# Side-chain substitutions in a minibinder designed against a tautomerase

The target was a tautomerase, an enzyme that interconverts isomers by relocating a proton. Its site combined an exposed β-strand, which offered backbone hydrogen bonds, with largely hydrophobic surfaces on neighbouring helices and loops.

Target sequence: MPLVQVKVIEGVFTEAQKQEMIRKLTDAMVSIEGENMRAVTSVIVEEVKSGSWGIGGKALTTADVREIAAGKAPSGPGS

Starting sequence of the 89-residue minibinder: DDDTRRAEVTREVDGKEVTVVVRVDDDGNVEIRIRRGDKRLVVPFFMNGNPIVLITIRFPDDDGTVTITILILRIGNNPFFFVDFRRDD

Predicted complex (target, then binder):
Amino acid sequence: MPLVQVKVIEGVFTEAQKQEMIRKLTDAMVSIEGENMRAVTSVIVEEVKSGSWGIGGKALTTADVREIAAGKAPSGPGS
Amino acid sequence: DDDTRRAEVTREVDGKEVTVVVRVDDDGNVEIRIRRGDKRLVVPFFMNGNPIVLITIRFPDDDGTVTITILILRIGNNPFFFVDFRRDD
């Protein structure tokens, strides 16, 4: 069964953006599987709770991610 | 703004090469290209400035399924890419 899973931090992507991910990823998989496979192609967009995604042992919050997306440095030690 | 926003990884999986190319442009647009044998998948993905996405793709093949996991992390203006390959029998 064709499957694509996407994990993103909660509160970062809008519902429209998540639905666009589903549409585009489904079309990409169908392009190699054939149109008859569309009905059985699954795309899952899963949100990870704020503070539950660790990078380098530090938990990223939704606020941290929004600051990074806006071009701001994240809060923290390191002058 | 330069080509450091691109990663290319090739691995041999089940006797065939799998190549993954990931690119992120200045607008946060991402293009993932995966090739195995005669099959080629192009996945346009829009991060729209968001800094972290994990994508897992089960890439179908005549000999079985390859699972490709791609982590895209952008810190400031510097993207990082981690690509992992697994075979499912």
């Amino acid at each position: 069964m064709p499957l694509v899973q996407v994990k993103v931090i909660e509160g970062v992507f809008t519902e429209a953006q998540k639905q666009e991910m589903i549409r585009k990823l489904t079309d990409a998989m169908v392009s190699i599987e054939g149109e008859n496979m569309r009905a059985v192609t699954s795309v899952i967009v899963e949100e990870v709770k704020s503070g539950s995604w660790g990078i380098g042992g530090k938990a990223l919050t939704t606020a941290d991610v929004r600051e990074i997306a806006a071009g701001k440095a994240p809060s923290g030690p390191g002058s | 703004d330069d080509d450091t926003r691109r990663a290319e990884v090739t691995r041999e999986v089940d006797g065939k090469e799998v190549t993954v190319v990931v690119r992120v442009d200045d607008d946060g647009n991402v293009e993932i290209r995966i090739r195995r044998g005669d099959k080629r998948l192009v996945v346009p993905f829009f991060m729209n400035g968001n800094p972290i996405v994990l994508i897992t793709i089960r890439f179908p093949d005549d000999d079985g399924t390859v699972t490709i996991t791609i982590l895209i992390l952008r810190i400031g203006n510097n993207p990082f890419f981690f690509v992992d390959f697994r075979r499912d029998d």

The binder's fifth strand paired with target Leu3, Gln5 and Lys7. Its fourth strand faced the helix bearing target Leu25, Ala28, Met29 and Ile32, while its sixth approached target Trp53 and Ile55.

All structures and binding effects described here were predicted by computation rather than measured. Each variant was made from the best design so far, called the reference, and compared with it. Substitutions always refer to the binder.

## 1. L41M

L41M, in the fourth strand, left predicted affinity essentially unchanged. Methionine, a flexible hydrophobe of similar size to leucine, covered the same target residues, Ala28, Met29 and Ile32, although binder Ile57 lost contact with Met29. The starting design remained the reference.

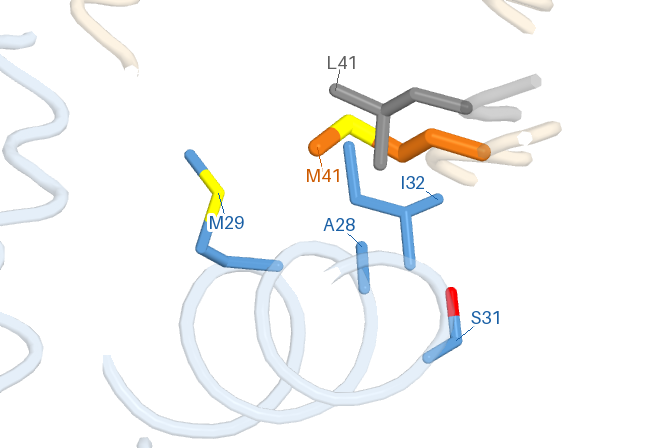
L41M beside target Ala28, Met29 and Ile32, with the old side chain in gray, the new in orange and target residues in blue. These views use one predicted model apiece and draw its polar contacts as dashes; the text follows the consensus of the predictions, so the two can differ.

## 2. L54M and L73V

Together, L54M and L73V made no appreciable difference to predicted binding. Binder Met54 preserved the backbone hydrogen bond to target Lys7 and the packing against Lys7 and Trp53, while the shorter Val73 still reached target Ile55. Neither substitution was retained.

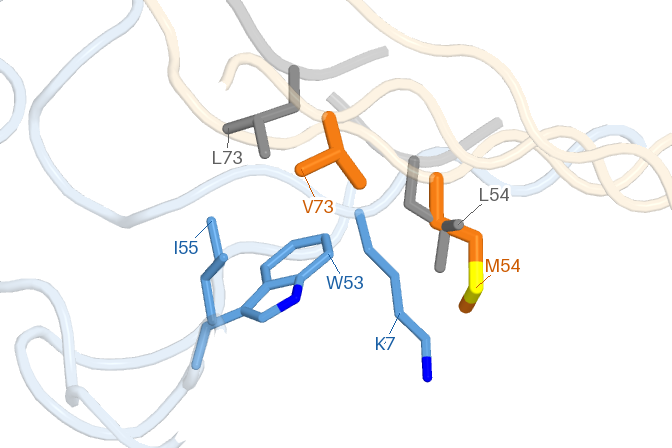
L54M and L73V with target Lys7, Trp53 and Ile55.

## 3. I52Y

The I52Y variant was a comparable predicted binder and was set aside. At the start of the fifth strand, tyrosine kept isoleucine's contacts with target Ile9, Trp53 and Ile55 and exchanged Val65 for Leu60. This hydrophobic patch apparently accommodated the ring without benefiting from it.

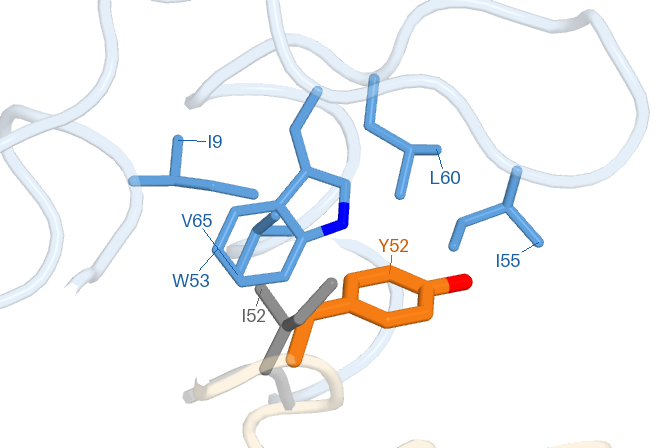
I52Y among target Ile9, Trp53, Ile55, Leu60 and Val65.

## 4. F59A

F59A brought neither a predicted gain nor a loss, and was not kept. Phenylalanine in the fifth strand had rested on target Ile32, whereas alanine only grazed Met29 and Glu33. Elsewhere, binder Phe46 reached target Glu20 and binder Ile52 left target Ile9. The ring therefore seemed dispensable in this design.

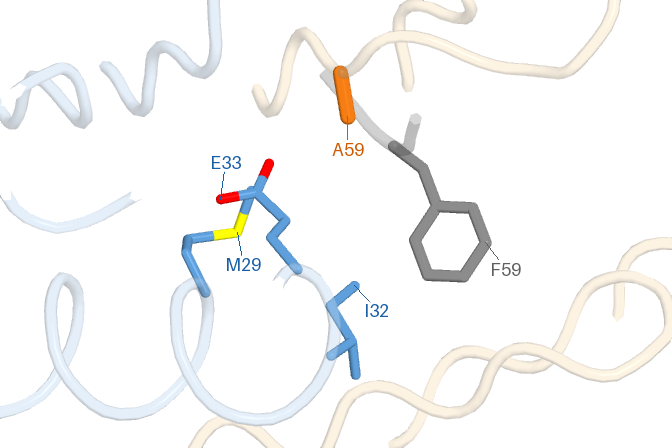
F59A near target Met29, Ile32 and Glu33.

## 5. L54R

With L54R, predicted affinity held steady, as did the reference. Arginine gave up packing against target Lys7 but maintained the backbone hydrogen bond to it and the contact with target Trp53. Its aliphatic stem probably stood in for part of the leucine.

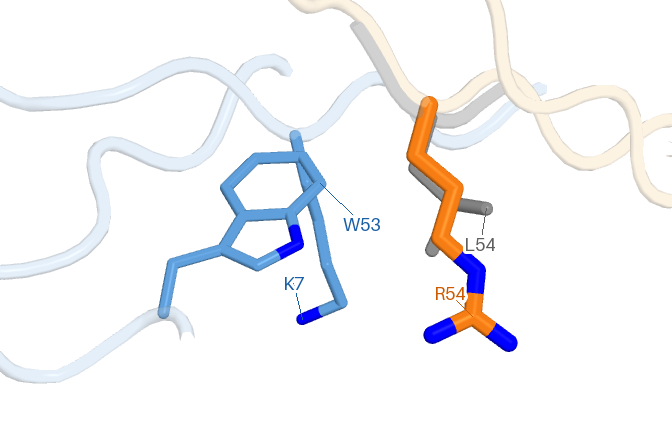
L54R next to target Lys7 and Trp53.

## 6. V53A

V53A produced a better predicted binder, which became the reference. Valine in the fifth strand had lain against target Val8 and Phe13; alanine merely brushed Lys7, Val8 and Trp53. Reduced contact does not itself explain a gain, though a smaller side chain may have let the paired strands settle more comfortably.

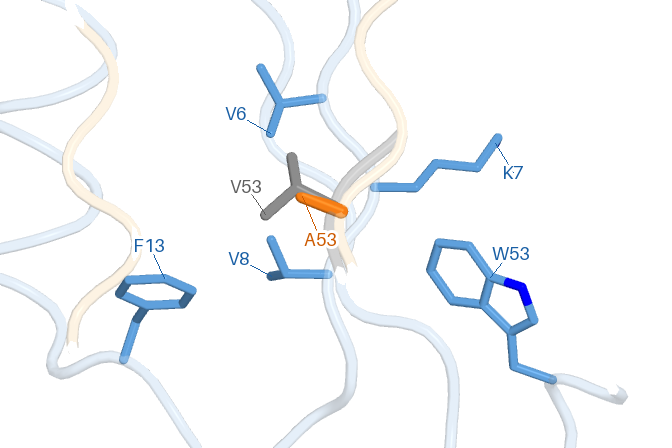
V53A facing target Lys7, Val8, Phe13 and Trp53.

## 7. V43Y

Predicted affinity was about the same after V43Y, so valine stayed. The larger side chain shifted this fourth-strand position from target Leu25 to Ala28, Met29 and Ile32. Binder Phe46 and Phe59 gained contacts while Leu41 and Ile57 lost some, suggesting that packing had been redistributed rather than improved.

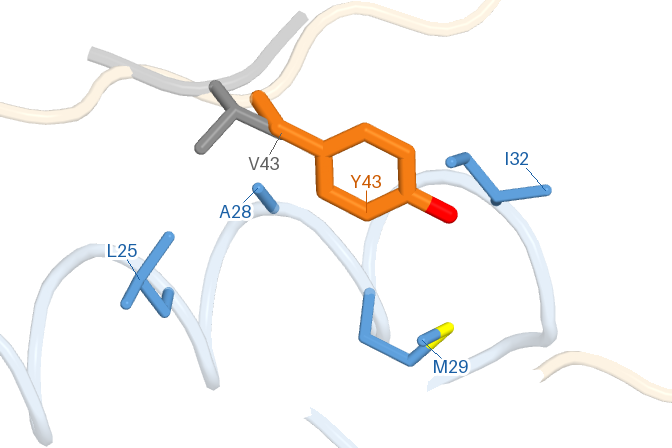
V43Y along target Leu25, Ala28, Met29 and Ile32.

## 8. L41F

L41F decreased predicted affinity and was discarded. Phenylalanine still met target Met29 and Ile32 but no longer Ala28. A rigid, flat ring probably followed this helical surface less well than leucine or methionine had.

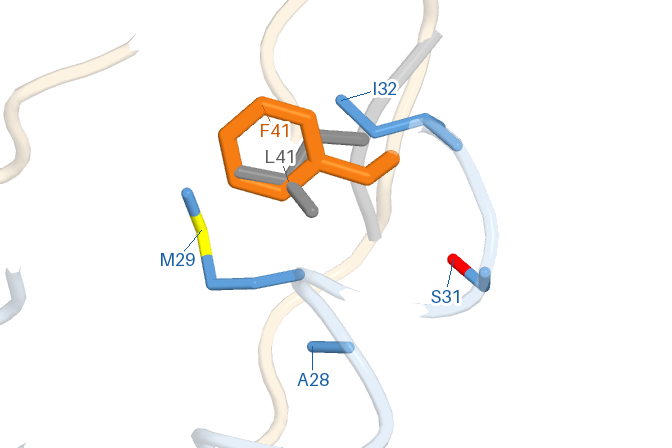
L41F against target Ala28, Met29 and Ile32.

## 9. L73I

The sixth-strand substitution L73I gave a poorer predicted binder and was dropped. Both isomers touched target Ile55, so the contacts offered no explanation. Branching near the backbone was not an obvious cause either, since valine had been tolerated here alongside L54M.

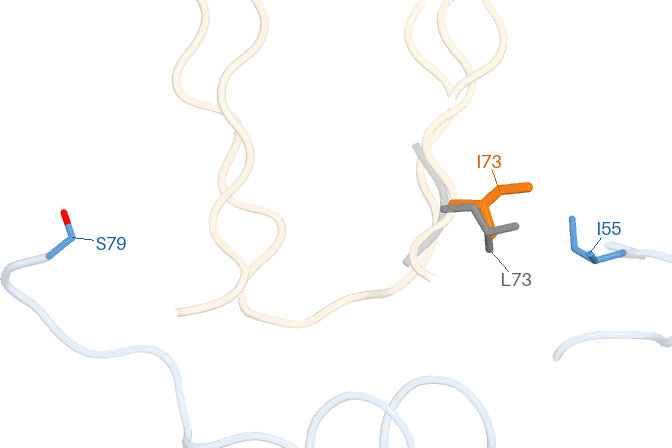
L73I with target Ile55 and Ser79.

## 10. L41V and I52F

Combining L41V with I52F led to a predicted loss, and neither was kept. Binder Val41 fell short of target Met29. In this reference, binder Ile52 touched target Ile9, Trp53, Ile55 and Leu60; phenylalanine traded Ile9 for Val65. New contacts with target Gln17 and Ala69 arose elsewhere, and the loss could not be assigned to either substitution.

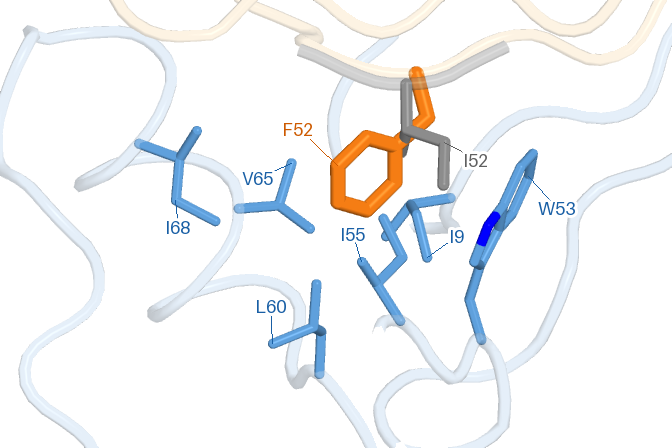
I52F amid target Ile9, Trp53, Ile55, Leu60 and Val65.

## 11. V43Y and I52W

V43Y with I52W caused a large decrease in predicted affinity, and the pair was rejected. Binder Tyr43 touched target Leu25 and Met29. Binder Trp52 left target Ile9 and reached Val65 and Ile68, while binder Pro51 lost Ile68 and binder Gly76 formed a backbone hydrogen bond to it. Because V43Y alone had been neutral, the bulky tryptophan, by itself or combined with the tyrosine, was the likely cause.

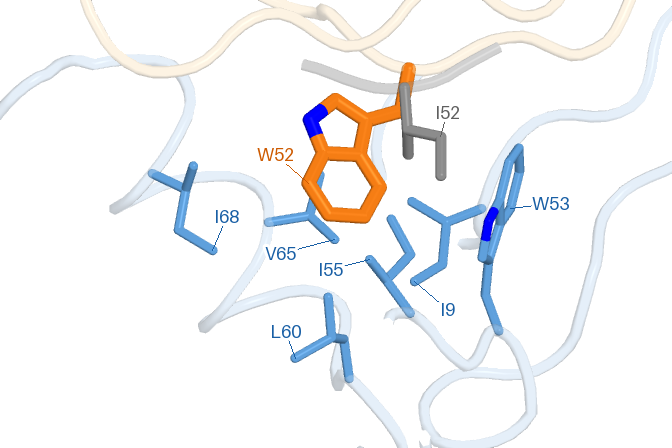
I52W with target Ile9, Trp53, Ile55, Val65 and Ile68.

## 12. L54F

A predicted loss followed L54F, so leucine was retained. Phenylalanine kept the backbone bond to target Lys7 and the packing against Lys7 and Trp53, and nearby binder residues even gained contacts. These did not account for the outcome, although the earlier tolerance of methionine and arginine suggested that flexible side chains fitted better than a ring.

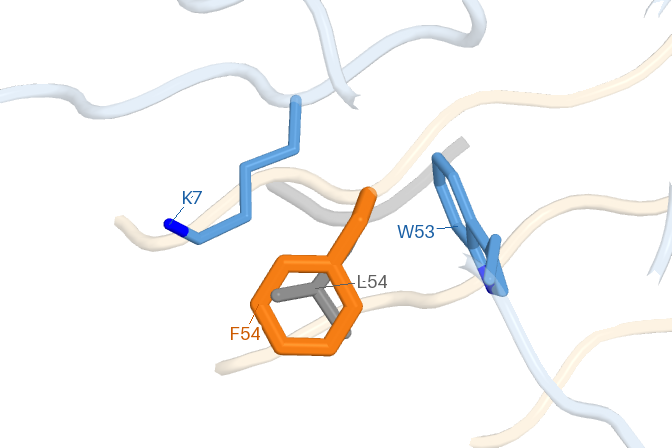
L54F beside target Lys7 and Trp53.

## 13. R74Y and I75T

The variant carrying R74Y and I75T, both in the sixth strand, was a poorer predicted binder and went no further. Arginine had skimmed target Ile68 and Ala69, and tyrosine skimmed only Ile68. Neither residue at binder position 75 engaged the target consistently, so the contacts left the loss unexplained.

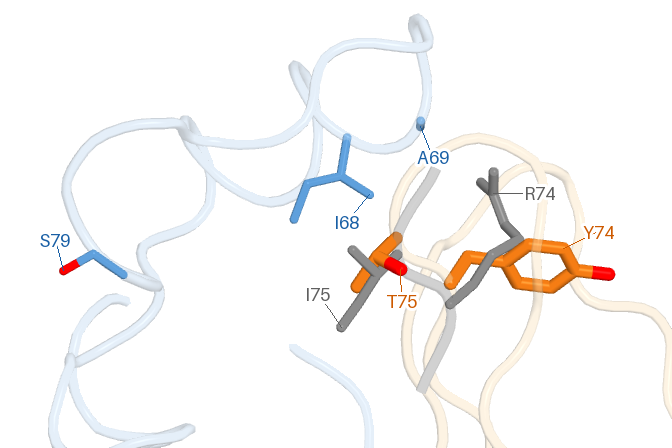
R74Y and I75T near target Ile68 and Ala69.

## 14. R74E

R74E had little effect on predicted affinity and was not adopted. Glutamate reversed the charge and gave up the marginal contacts with target Ile68 and Ala69. The arginine thus appeared to matter little, which pointed to the added tyrosine, I75T or both as the source of the preceding loss.

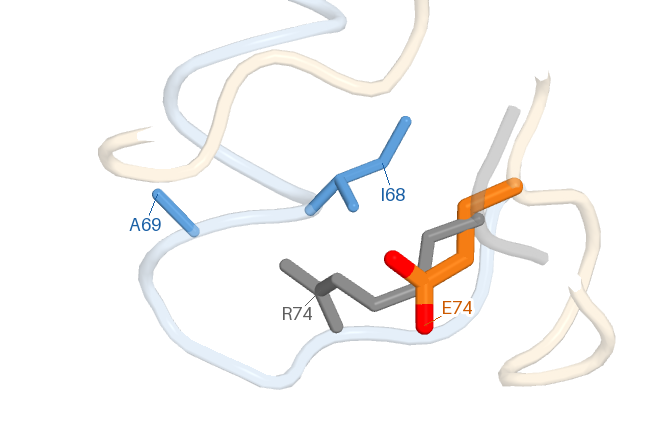
R74E near target Ile68 and Ala69.

## 15. I52L

I52L increased predicted affinity and was carried forward. Leucine held target Trp53 and Ile55 while releasing Ile9 and Leu60. Meanwhile, binder Pro51 reached target Ala69, binder Ile75 met target Gly71, and binder Gly76 formed a backbone hydrogen bond with target Ile68. That bond had also appeared with Trp52, so it was insufficient alone; leucine's shape may have permitted it without crowding.

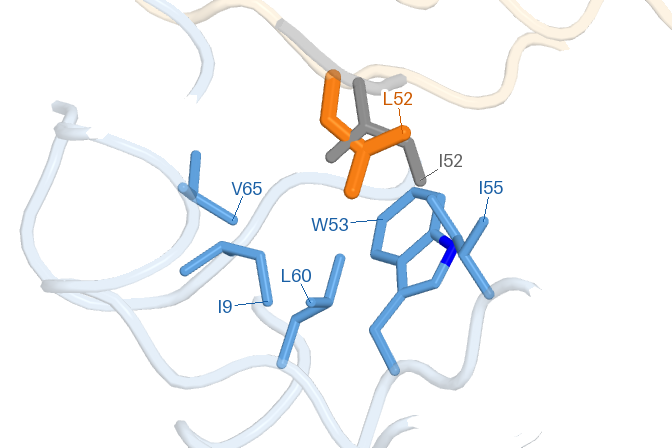
I52L within the patch formed by target Ile9, Trp53, Ile55, Leu60 and Val65.

## 16. P44E and F45L

P44E and F45L, in the fourth strand, together yielded a predicted gain and defined a new reference. Binder position 44 stayed clear of the target, while position 45 moved from target Val6 and Met21 to Leu25. Binder Lys39 formed a salt bridge with target Glu33, and binder Leu52 reached target Val65. Removing proline, which cannot donate a backbone hydrogen bond, may have regularised the strand, but the two effects were not separated.

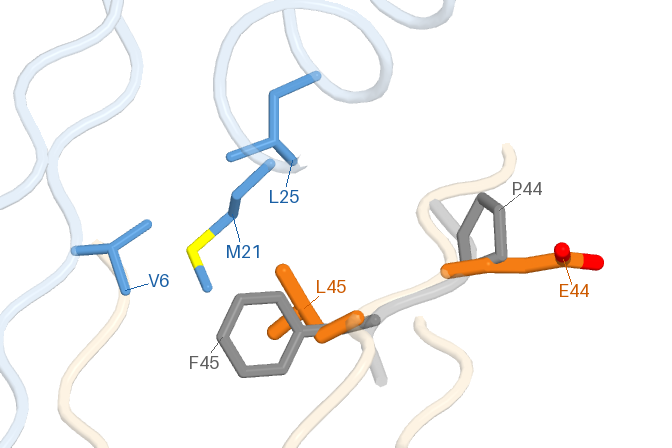
P44E and F45L with target Val6, Met21 and Leu25.

## 17. P51L

Predicted affinity decreased with the loop substitution P51L, which was abandoned. Proline had nestled against target Val65, Ile68 and Ala69, whereas leucine found no lasting partner. The salt bridge to target Glu33 also disappeared, although the fourth strand gained contacts with target Lys24 and Ala28. Proline probably both shaped the loop and supplied a compact hydrophobic surface.

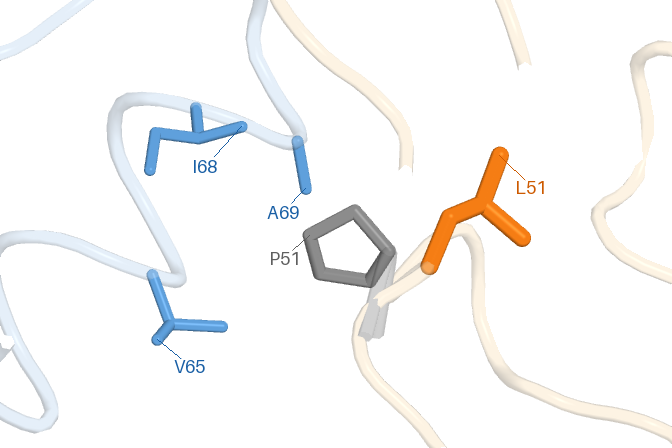
P51L opposite target Val65, Ile68 and Ala69.

## 18. N50E

N50E, in the same loop, made a poorer predicted binder and was not retained. Asparagine had touched target Val12, and glutamate added Val8 and Phe13. However, binder Asn48 lost its hydrogen bond to target Gln17, and binder Pro51 and Leu73 parted from target Ile68 and Ile55, respectively. Placing a charge against hydrophobic residues may have unsettled the loop.

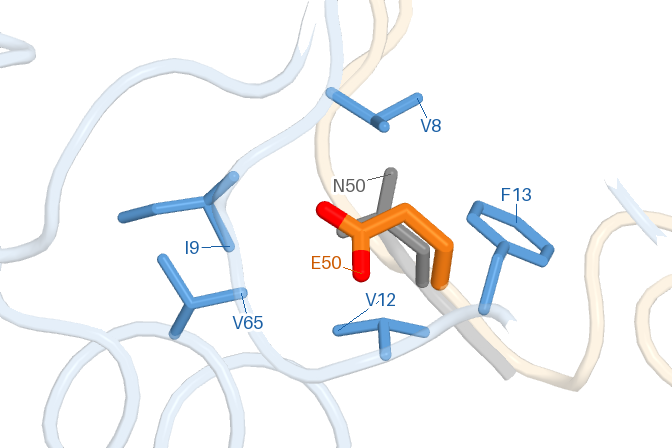
N50E close to target Val8, Val12 and Phe13.

## What the target wants from a binder

The best design was variant 16, which carried P44E, F45L, I52L and V53A. It was a far better predicted binder than the starting design, and its interface was modelled with confidence.

Final sequence: DDDTRRAEVTREVDGKEVTVVVRVDDDGNVEIRIRRGDKRLVVELFMNGNPLALITIRFPDDDGTVTITILILRIGNNPFFFVDFRRDD

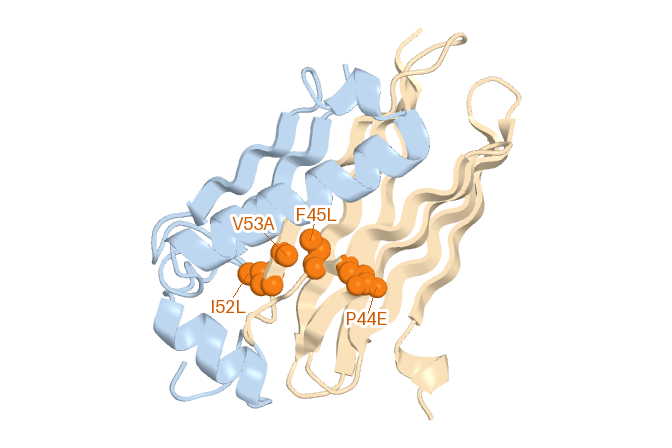
The final complex, with the target in pale blue, the binder in pale orange and side chains differing from the start as orange spheres.

The predictions favored an interface built on strand pairing, with binder Leu54, Thr56 and Arg58 hydrogen-bonded through their backbones to target Lys7, Gln5 and Leu3. Along that strand, they preferred a small alanine at position 53, leucine at 52 against target Trp53, Ile55 and Val65, and leucine or a flexible side chain at 54.

On one flank, the favored design covered the target helix from Leu25 to Ile32 with aliphatic side chains at binder positions 41, 43 and 45, accompanied by Glu44 and a salt bridge from binder Lys39 to target Glu33. On the other, it kept neutral Asn50, compact Pro51 and Leu73. Binder positions 59 and 74 appeared more permissive, accepting alanine and glutamate, respectively.

The predictions disfavored phenylalanine at binder positions 41 and 54, glutamate at 50, leucine at 51, isoleucine at 73 and, most strongly, tryptophan at 52 combined with tyrosine at 43. No substitution to an aromatic residue produced a predicted gain, suggesting that this site rewarded well-fitted, modestly sized side chains over added bulk.